The starting design was an 81-residue minibinder that laid two helices against a PEP-utilizing enzyme from Proteus.

Target sequence: MPNSINTNEHQLKGLAGSAGIIEGEVYLVHGPENFAEFPQNAILVARTTNPAWTALFYRASGIITESGGPLSHGAVTARELGLPAIMGVRNVLNILKNGQRVKVDGQKGVIEILS

Starting design: SRAARLARLRNELTILIKAKKFLKKVLKDLKQILKDLIAAGVDDKQLLDDTKNDIKATKEQIPITGQQIKDKKAEIKRVAQ

Structure prediction before any mutation:
């Protein structure tokens, strides 16, 4: 089980996608097979997103992606929905795990792993 | 129960309708982004191609979501009977 850790050891950085601060539990989405089980208000973590995922974004409280930037579809969609989002977080699908709690700061592009 | 199933289906329909409308809004935003990048003389080929691909994917998803709405309405009618 993760212990409380300072931000330097469990802080991830990416590109600001959509401003806002939210704490939530991570759920990794590798593809459409994960859509039905996506928990309401989870932090959506994926390699990338696309327009087919729009209905899923309505269930998310925040978005983290490995690719894309501030002008990508995912970032535009997050801004229009008012969801905090961070793009371009290298290797995030291998670092974060389902059920981990994170704090997402979309303006700073910083993810803090809380547990 | 049948009532719980109908409530769930109707909620899913509402989300699909919102999503279709929202896709049109996002498409408008992406088209404006591309226009602005070109007008500014941006020559980052990857960024331009990614934006164009996002526009294409968004445009193509709109009728797909429209069909999903039609299918969900039919499912609701079938379950309600």
């Amino acid at each position: 089980m993760p212990n409380s850790i300072n931000t330097n050891e469990h802080q991830l950085k990416g590109l600001a996608g959509s401003a806002g601060i939210i704490e939530g539990e991570v759920y990794l989405v590798h593809g459409p097979e994960n859509f039905a089980e996506f928990p309401q208000n989870a932090i959506l973590v994926a390699r990338t997103t696309n327009p087919a995922w729009t209905a899923l974004f309505y269930r998310a409280s925040g978005i983290i992606t490995e690719s894309g930037g501030p002008l990508s579809h995912g970032a535009v969609t997050a801004r229009e929905l008012g969801l905090p989002a961070i793009m371009g977080v290298r290797n995030v699908l291998n670092i974060l795990k389902n059920g981990q709690r994170v704090k997402v700061d979309g303006q700073k592009g910083v993810i803090e792993i809380l547990s | 129960s049948r009532a719980a199933r109908l409530a769930r289906l109707r909620n899913e329909l509402t989300i699909l309708i919102k999503a279709k409308k929202f896709l049109k809004k996002v498409l408008k935003d992406l088209k404006q982004i591309l226009k602005d990048l070109i007008a500014a003389g941006v020559d980052d080929k990857q960024l331009l191609d990614d934006t164009k691909n996002d526009i294409k994917a968004t445009k193509e998803q709109i009728p797909i979501t429209g069909q999903q709405i039609k299918d969900k309405k039919a499912e609701i009618k079938r379950v309600a009977q």

On the binder's first helix, Ile15, Lys18, Ala19 and Leu23 covered a patch formed by target Pro51, Thr54, Ala55 and Tyr58. Binder Phe22 lay among target Thr54, Thr77, Glu80 and Leu81, and the helix continued past target Val76, His73 and Leu71. The second helix ran back from target Leu71 to Pro51 and Ala52.

All structures and binding outcomes here were computed, and none was tested by experiment. Each mutant was made from and compared with the reference, the best design up to that point.

## Leu30 to Phe

Changing Leu30 to Phe was expected to give a much stronger binder. Leucine had rested against target His73, while the phenyl ring reached both His73 and Val76, probably filling the space beside them more completely. This mutant became the reference.

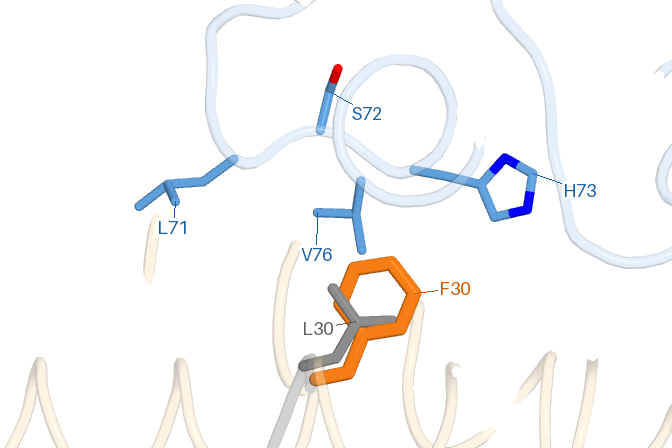
Binder Leu30 (gray) to Phe (orange), with target Leu71, Ser72, His73 and Val76 in blue. Throughout, dashed lines are the polar contacts of just the one model drawn; a bond that most other predictions lack is treated as absent in the text.

## Lys18 to Glu

The mutation of Lys18 to Glu was predicted to be harmful. Both residues lay against target Tyr58 and made a backbone hydrogen bond to it, so the contacts did not explain the loss. The charge reversal may have been responsible, and lysine was kept.

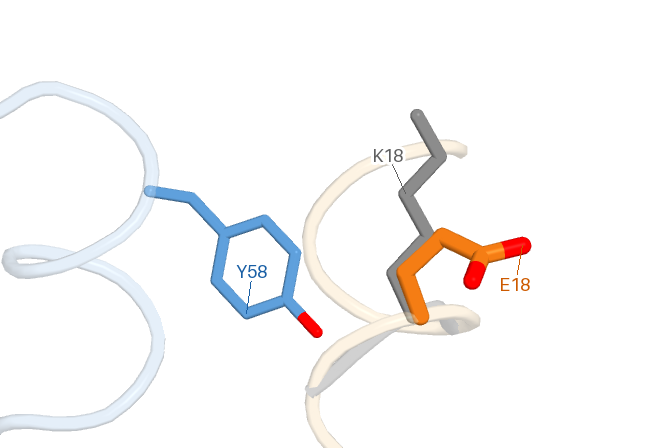
Binder Lys18 to Glu, beside target Tyr58.

## Phe30 to Ser

The Phe30 to Ser mutant was expected to be a far weaker binder. It could not be placed reliably on the target, leaving its contacts unknown. A small, polar serine presumably could not cover target His73 and Val76 as the ring had.

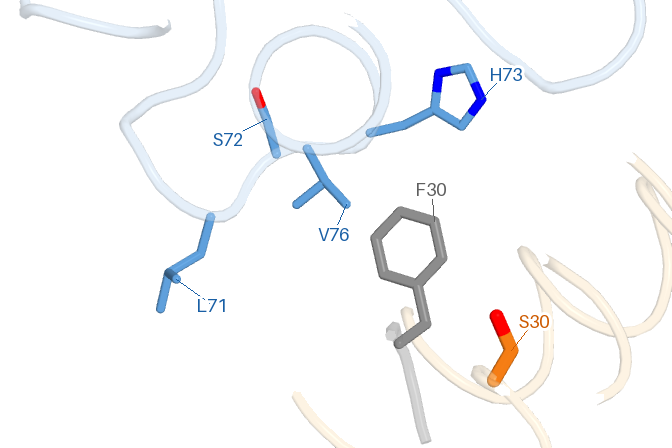
Binder Phe30 to Ser, with target Leu71, Ser72, His73 and Val76.

## Gln61 to Leu

On the second helix, Gln61 to Leu was predicted to be very harmful. Glutamine had touched target Pro51 and Ala52, and no dependable bound arrangement emerged with leucine. The site may prefer a polar tip or an unbranched stem.

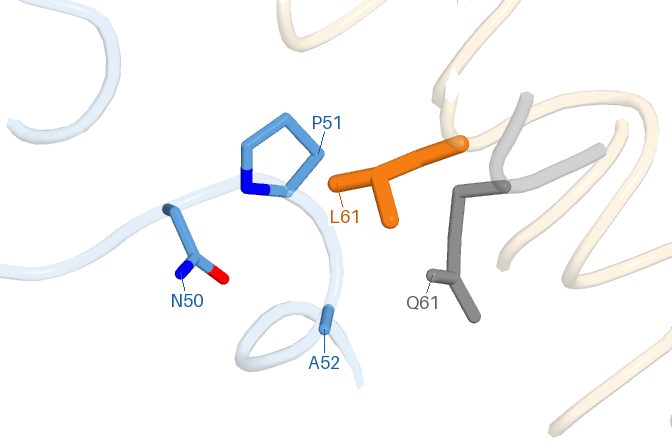
Binder Gln61 to Leu, near target Asn50, Pro51 and Ala52.

## Leu23 to Phe

A much weaker binder was also expected from Leu23 to Phe. Leucine had fitted against target Pro51 and Thr54, whereas the mutant's position on the target was uncertain. The rigid ring was plausibly too bulky for this spot.

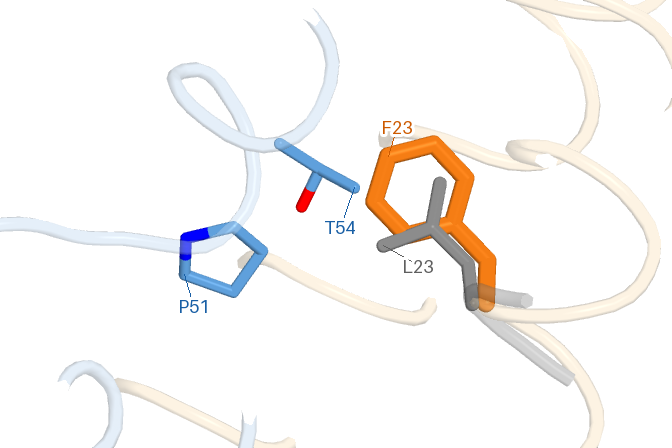
Binder Leu23 to Phe, with target Pro51 and Thr54.

## Thr58 to Ile

Mutating binder Thr58 to Ile was predicted to do severe harm. Threonine had leaned on target Pro51, but the mutant gave no trustworthy complex to inspect. Both side chains branch at the beta carbon, which suggested that the added bulk or the lost hydroxyl mattered.

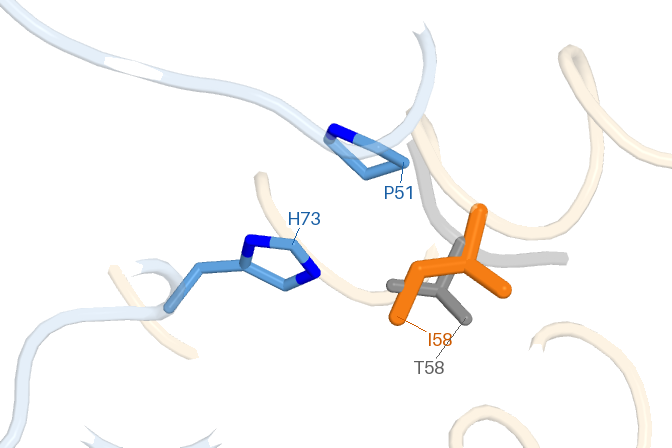
Binder Thr58 to Ile, with target Pro51 and His73.

## Leu23 to Gln

The Leu23 to Gln mutant was expected to bind far more weakly. Glutamine still touched target Thr54, but exchanged leucine's packing against target Pro51 for a hydrogen bond to that residue's backbone. The bond apparently did not repay the lost nonpolar contact and the cost of taking an amide out of water.

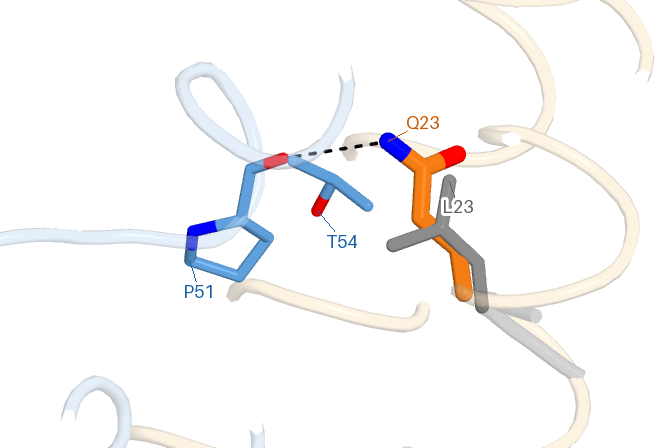
Binder Leu23 to Gln, with target Pro51 and Thr54.

## Ala57 to Lys

Ala57 to Lys was predicted to be harmless but brought no gain, so the reference kept alanine. Either residue contacted target Pro51. Perhaps only the base of the side chain was needed, leaving the charged end free in solvent.

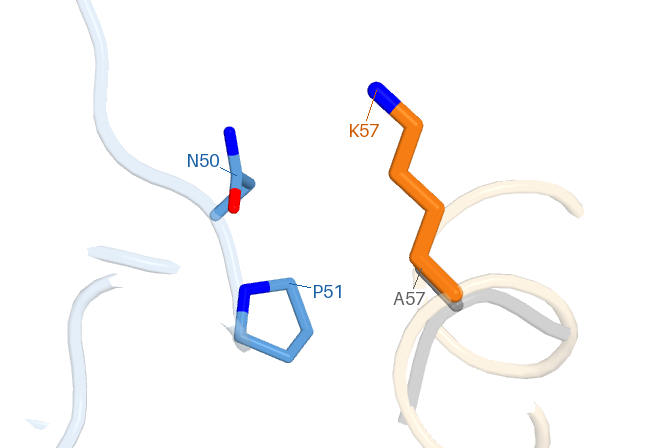
Binder Ala57 to Lys, near target Asn50 and Pro51.

## Leu47 to Phe

The prediction for Leu47 to Phe was a much weaker binder. The ring still met target Leu71, as leucine had, but binder Ile33 lost its contact with Leu71, and binder Thr58 lost its contact with target Pro51. Making room for the ring may have shifted both helices.

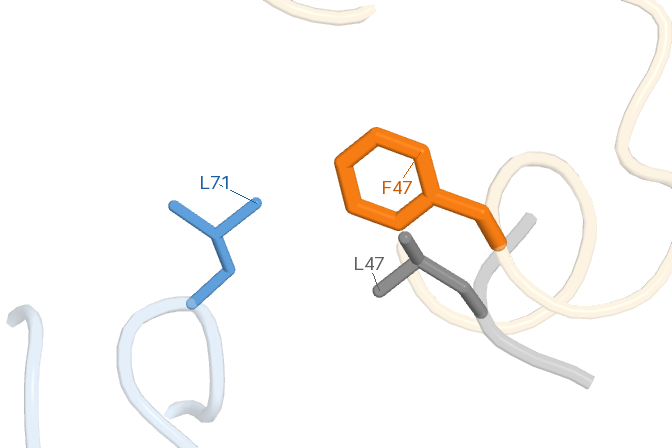
Binder Leu47 to Phe, beside target Leu71.

## Leu37 to Lys

Changing Leu37 to Lys was predicted to be highly damaging. Both residues only grazed target Leu71, yet in the mutant binder Leu47 no longer packed against it. Leu37 may have supported its neighbours in a way that a charged side chain could not.

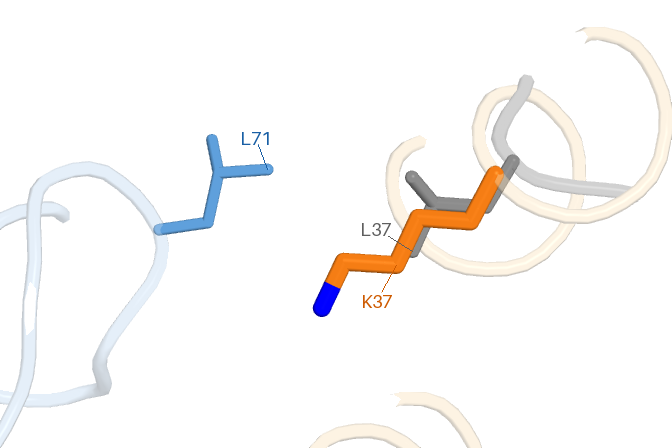
Binder Leu37 to Lys, near target Leu71.

## Lys25 to Gln

The Lys25 to Gln mutant was expected to be a weaker binder. Lysine had formed a salt bridge with target Glu80, which the neutral glutamine scarcely reached. Losing that pairing was the likely cause, and the reference still carried only the Phe30 mutation.

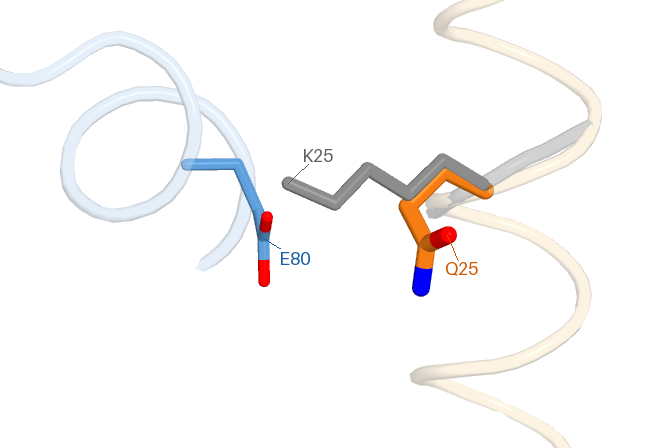
Binder Lys25 to Gln, with target Glu80.

## Ala19 to Val

Ala19 to Val was predicted to be helpful. Valine preserved alanine's contacts with target Thr54 and Ala55 and also reached target Tyr58, suggesting that there had been room for a little more nonpolar bulk. Val19 joined Phe30 in the reference.

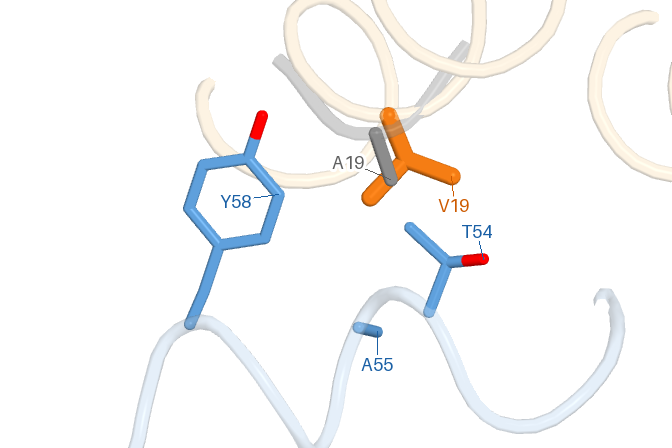
Binder Ala19 to Val, with target Thr54, Ala55 and Tyr58.

## Phe22 to Leu

Mutating Phe22 to Leu was expected to yield a much stronger binder. Leucine kept the contacts with target Thr54, Glu80 and Leu81, but touched Tyr58 in place of Thr77. Elsewhere, binder Asp29 came against target Val76, and the salt bridge between binder Lys25 and target Glu80 was lost. The smaller side chain may have let the helix settle well enough to outweigh that loss. Leu22 was carried into the reference.

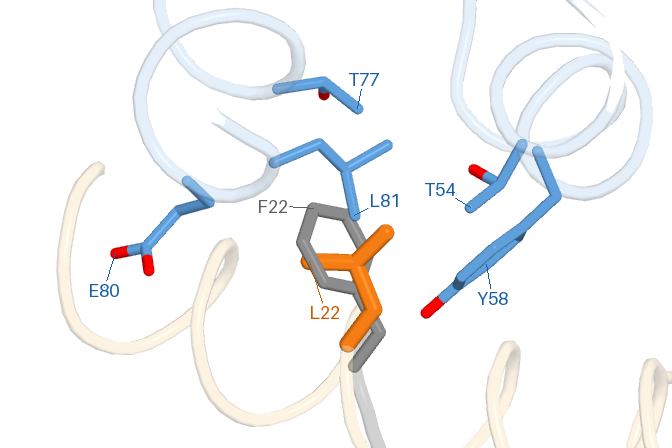
Binder Phe22 to Leu, among target Thr54, Tyr58, Thr77, Glu80 and Leu81.

## Ala57 to Leu

Ala57 to Leu was predicted to be neutral and was not adopted. Leucine touched target Pro51, just as alanine and lysine had, consistent with a position where extra atoms found little to do.

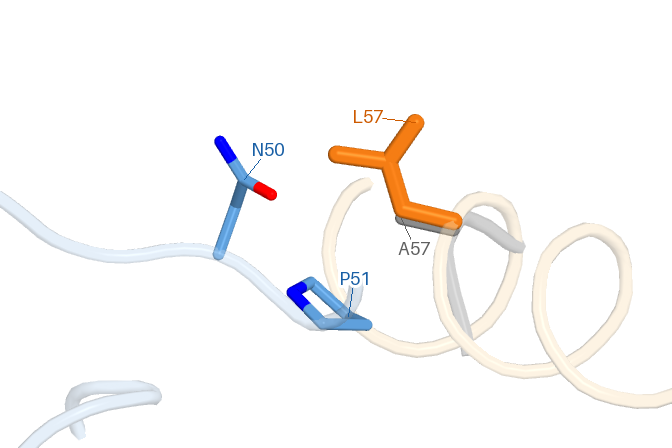
Binder Ala57 to Leu, near target Asn50 and Pro51.

## Asp54 to Glu

Changing binder Asp54 to Glu left the expected binding about the same. In the reference, aspartate only brushed target Leu71, Ser72 and His73, whereas the longer glutamate lay against His73 and hydrogen-bonded to its backbone. The cost of confining a flexible, charged side chain may have cancelled the benefit. Aspartate stayed.

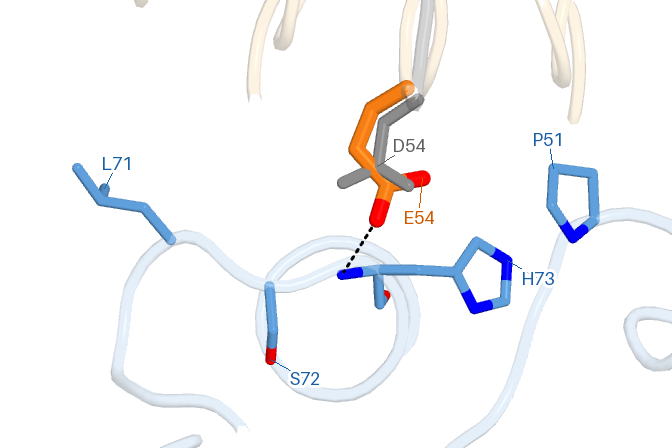
Binder Asp54 to Glu, with target Pro51, Leu71, Ser72 and His73.

## Phe30 to Leu

The reversion of Phe30 to Leu was predicted to be harmless, though no improvement. The ring had pressed on target Ser72, His73 and Val76, while leucine only skimmed these and Leu71. However, binder Val26 now met target Val76, and binder Asp54 gained packing against target His73 and a hydrogen bond to its backbone. Binder Asp29 lost its contact with target Glu80.

These adjustments may have compensated for the missing ring. Its large early advantage was no longer apparent with Val19 and Leu22 present, but the reference was left unchanged.

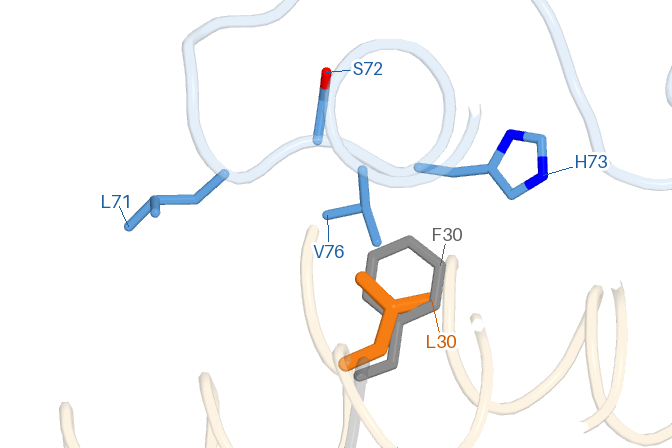
Binder Phe30 to Leu, with target Leu71, Ser72, His73 and Val76.

## The final design

The best design combined Ala19 to Val, Phe22 to Leu and Leu30 to Phe, all on the first helix. It was expected to be a much stronger binder than the starting design, and its interface was modelled with confidence.

Final sequence: SRAARLARLRNELTILIKVKKLLKKVLKDFKQILKDLIAAGVDDKQLLDDTKNDIKATKEQIPITGQQIKDKKAEIKRVAQ

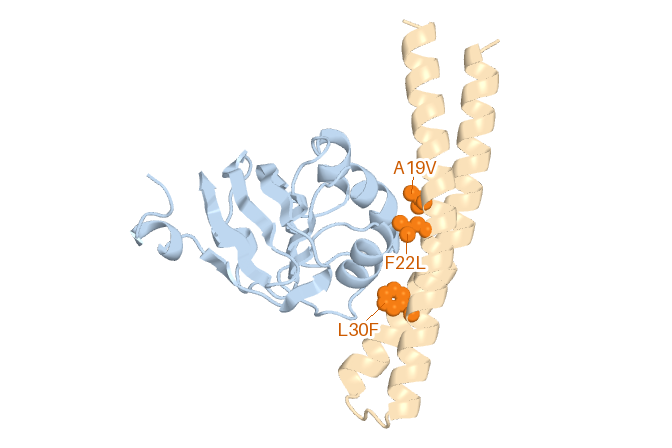
The whole final complex, with the target in pale blue, the binder in pale orange, and binder Val19, Leu22 and Phe30 as orange spheres.

## What the target wanted from a binder

The predictions favored a carefully sized nonpolar face on the first helix. Binder Val19, Leu22 and Leu23 gathered around target Thr54, together reaching Pro51, Tyr58 and Leu81. Valine did better than alanine at position 19, and leucine far better than phenylalanine at both 22 and 23. Position 30, facing target His73 and Val76, called for a large hydrophobic residue: phenylalanine, or leucine once Val19 and Leu22 were present.

Around this face, the predictions favored keeping binder Thr58 and Gln61 against target Pro51, binder Leu47 and Leu37 near target Leu71, and binder Lys18 beside target Tyr58. Binder Lys25 was preferred to glutamine while it paired with target Glu80, although the final design lacked that salt bridge. Binder position 57 accepted alanine, lysine or leucine, and position 54 either acidic residue.

The changes to avoid in the binder were phenylalanine at 23 or 47, polar or charged replacements at 23, 30 or 37, nonpolar replacements such as Ile58 or Leu61, and charge reversal at 18. Neither mutated side chain that formed a new hydrogen bond improved predicted binding. Every gain came from resizing a nonpolar side chain already at the interface.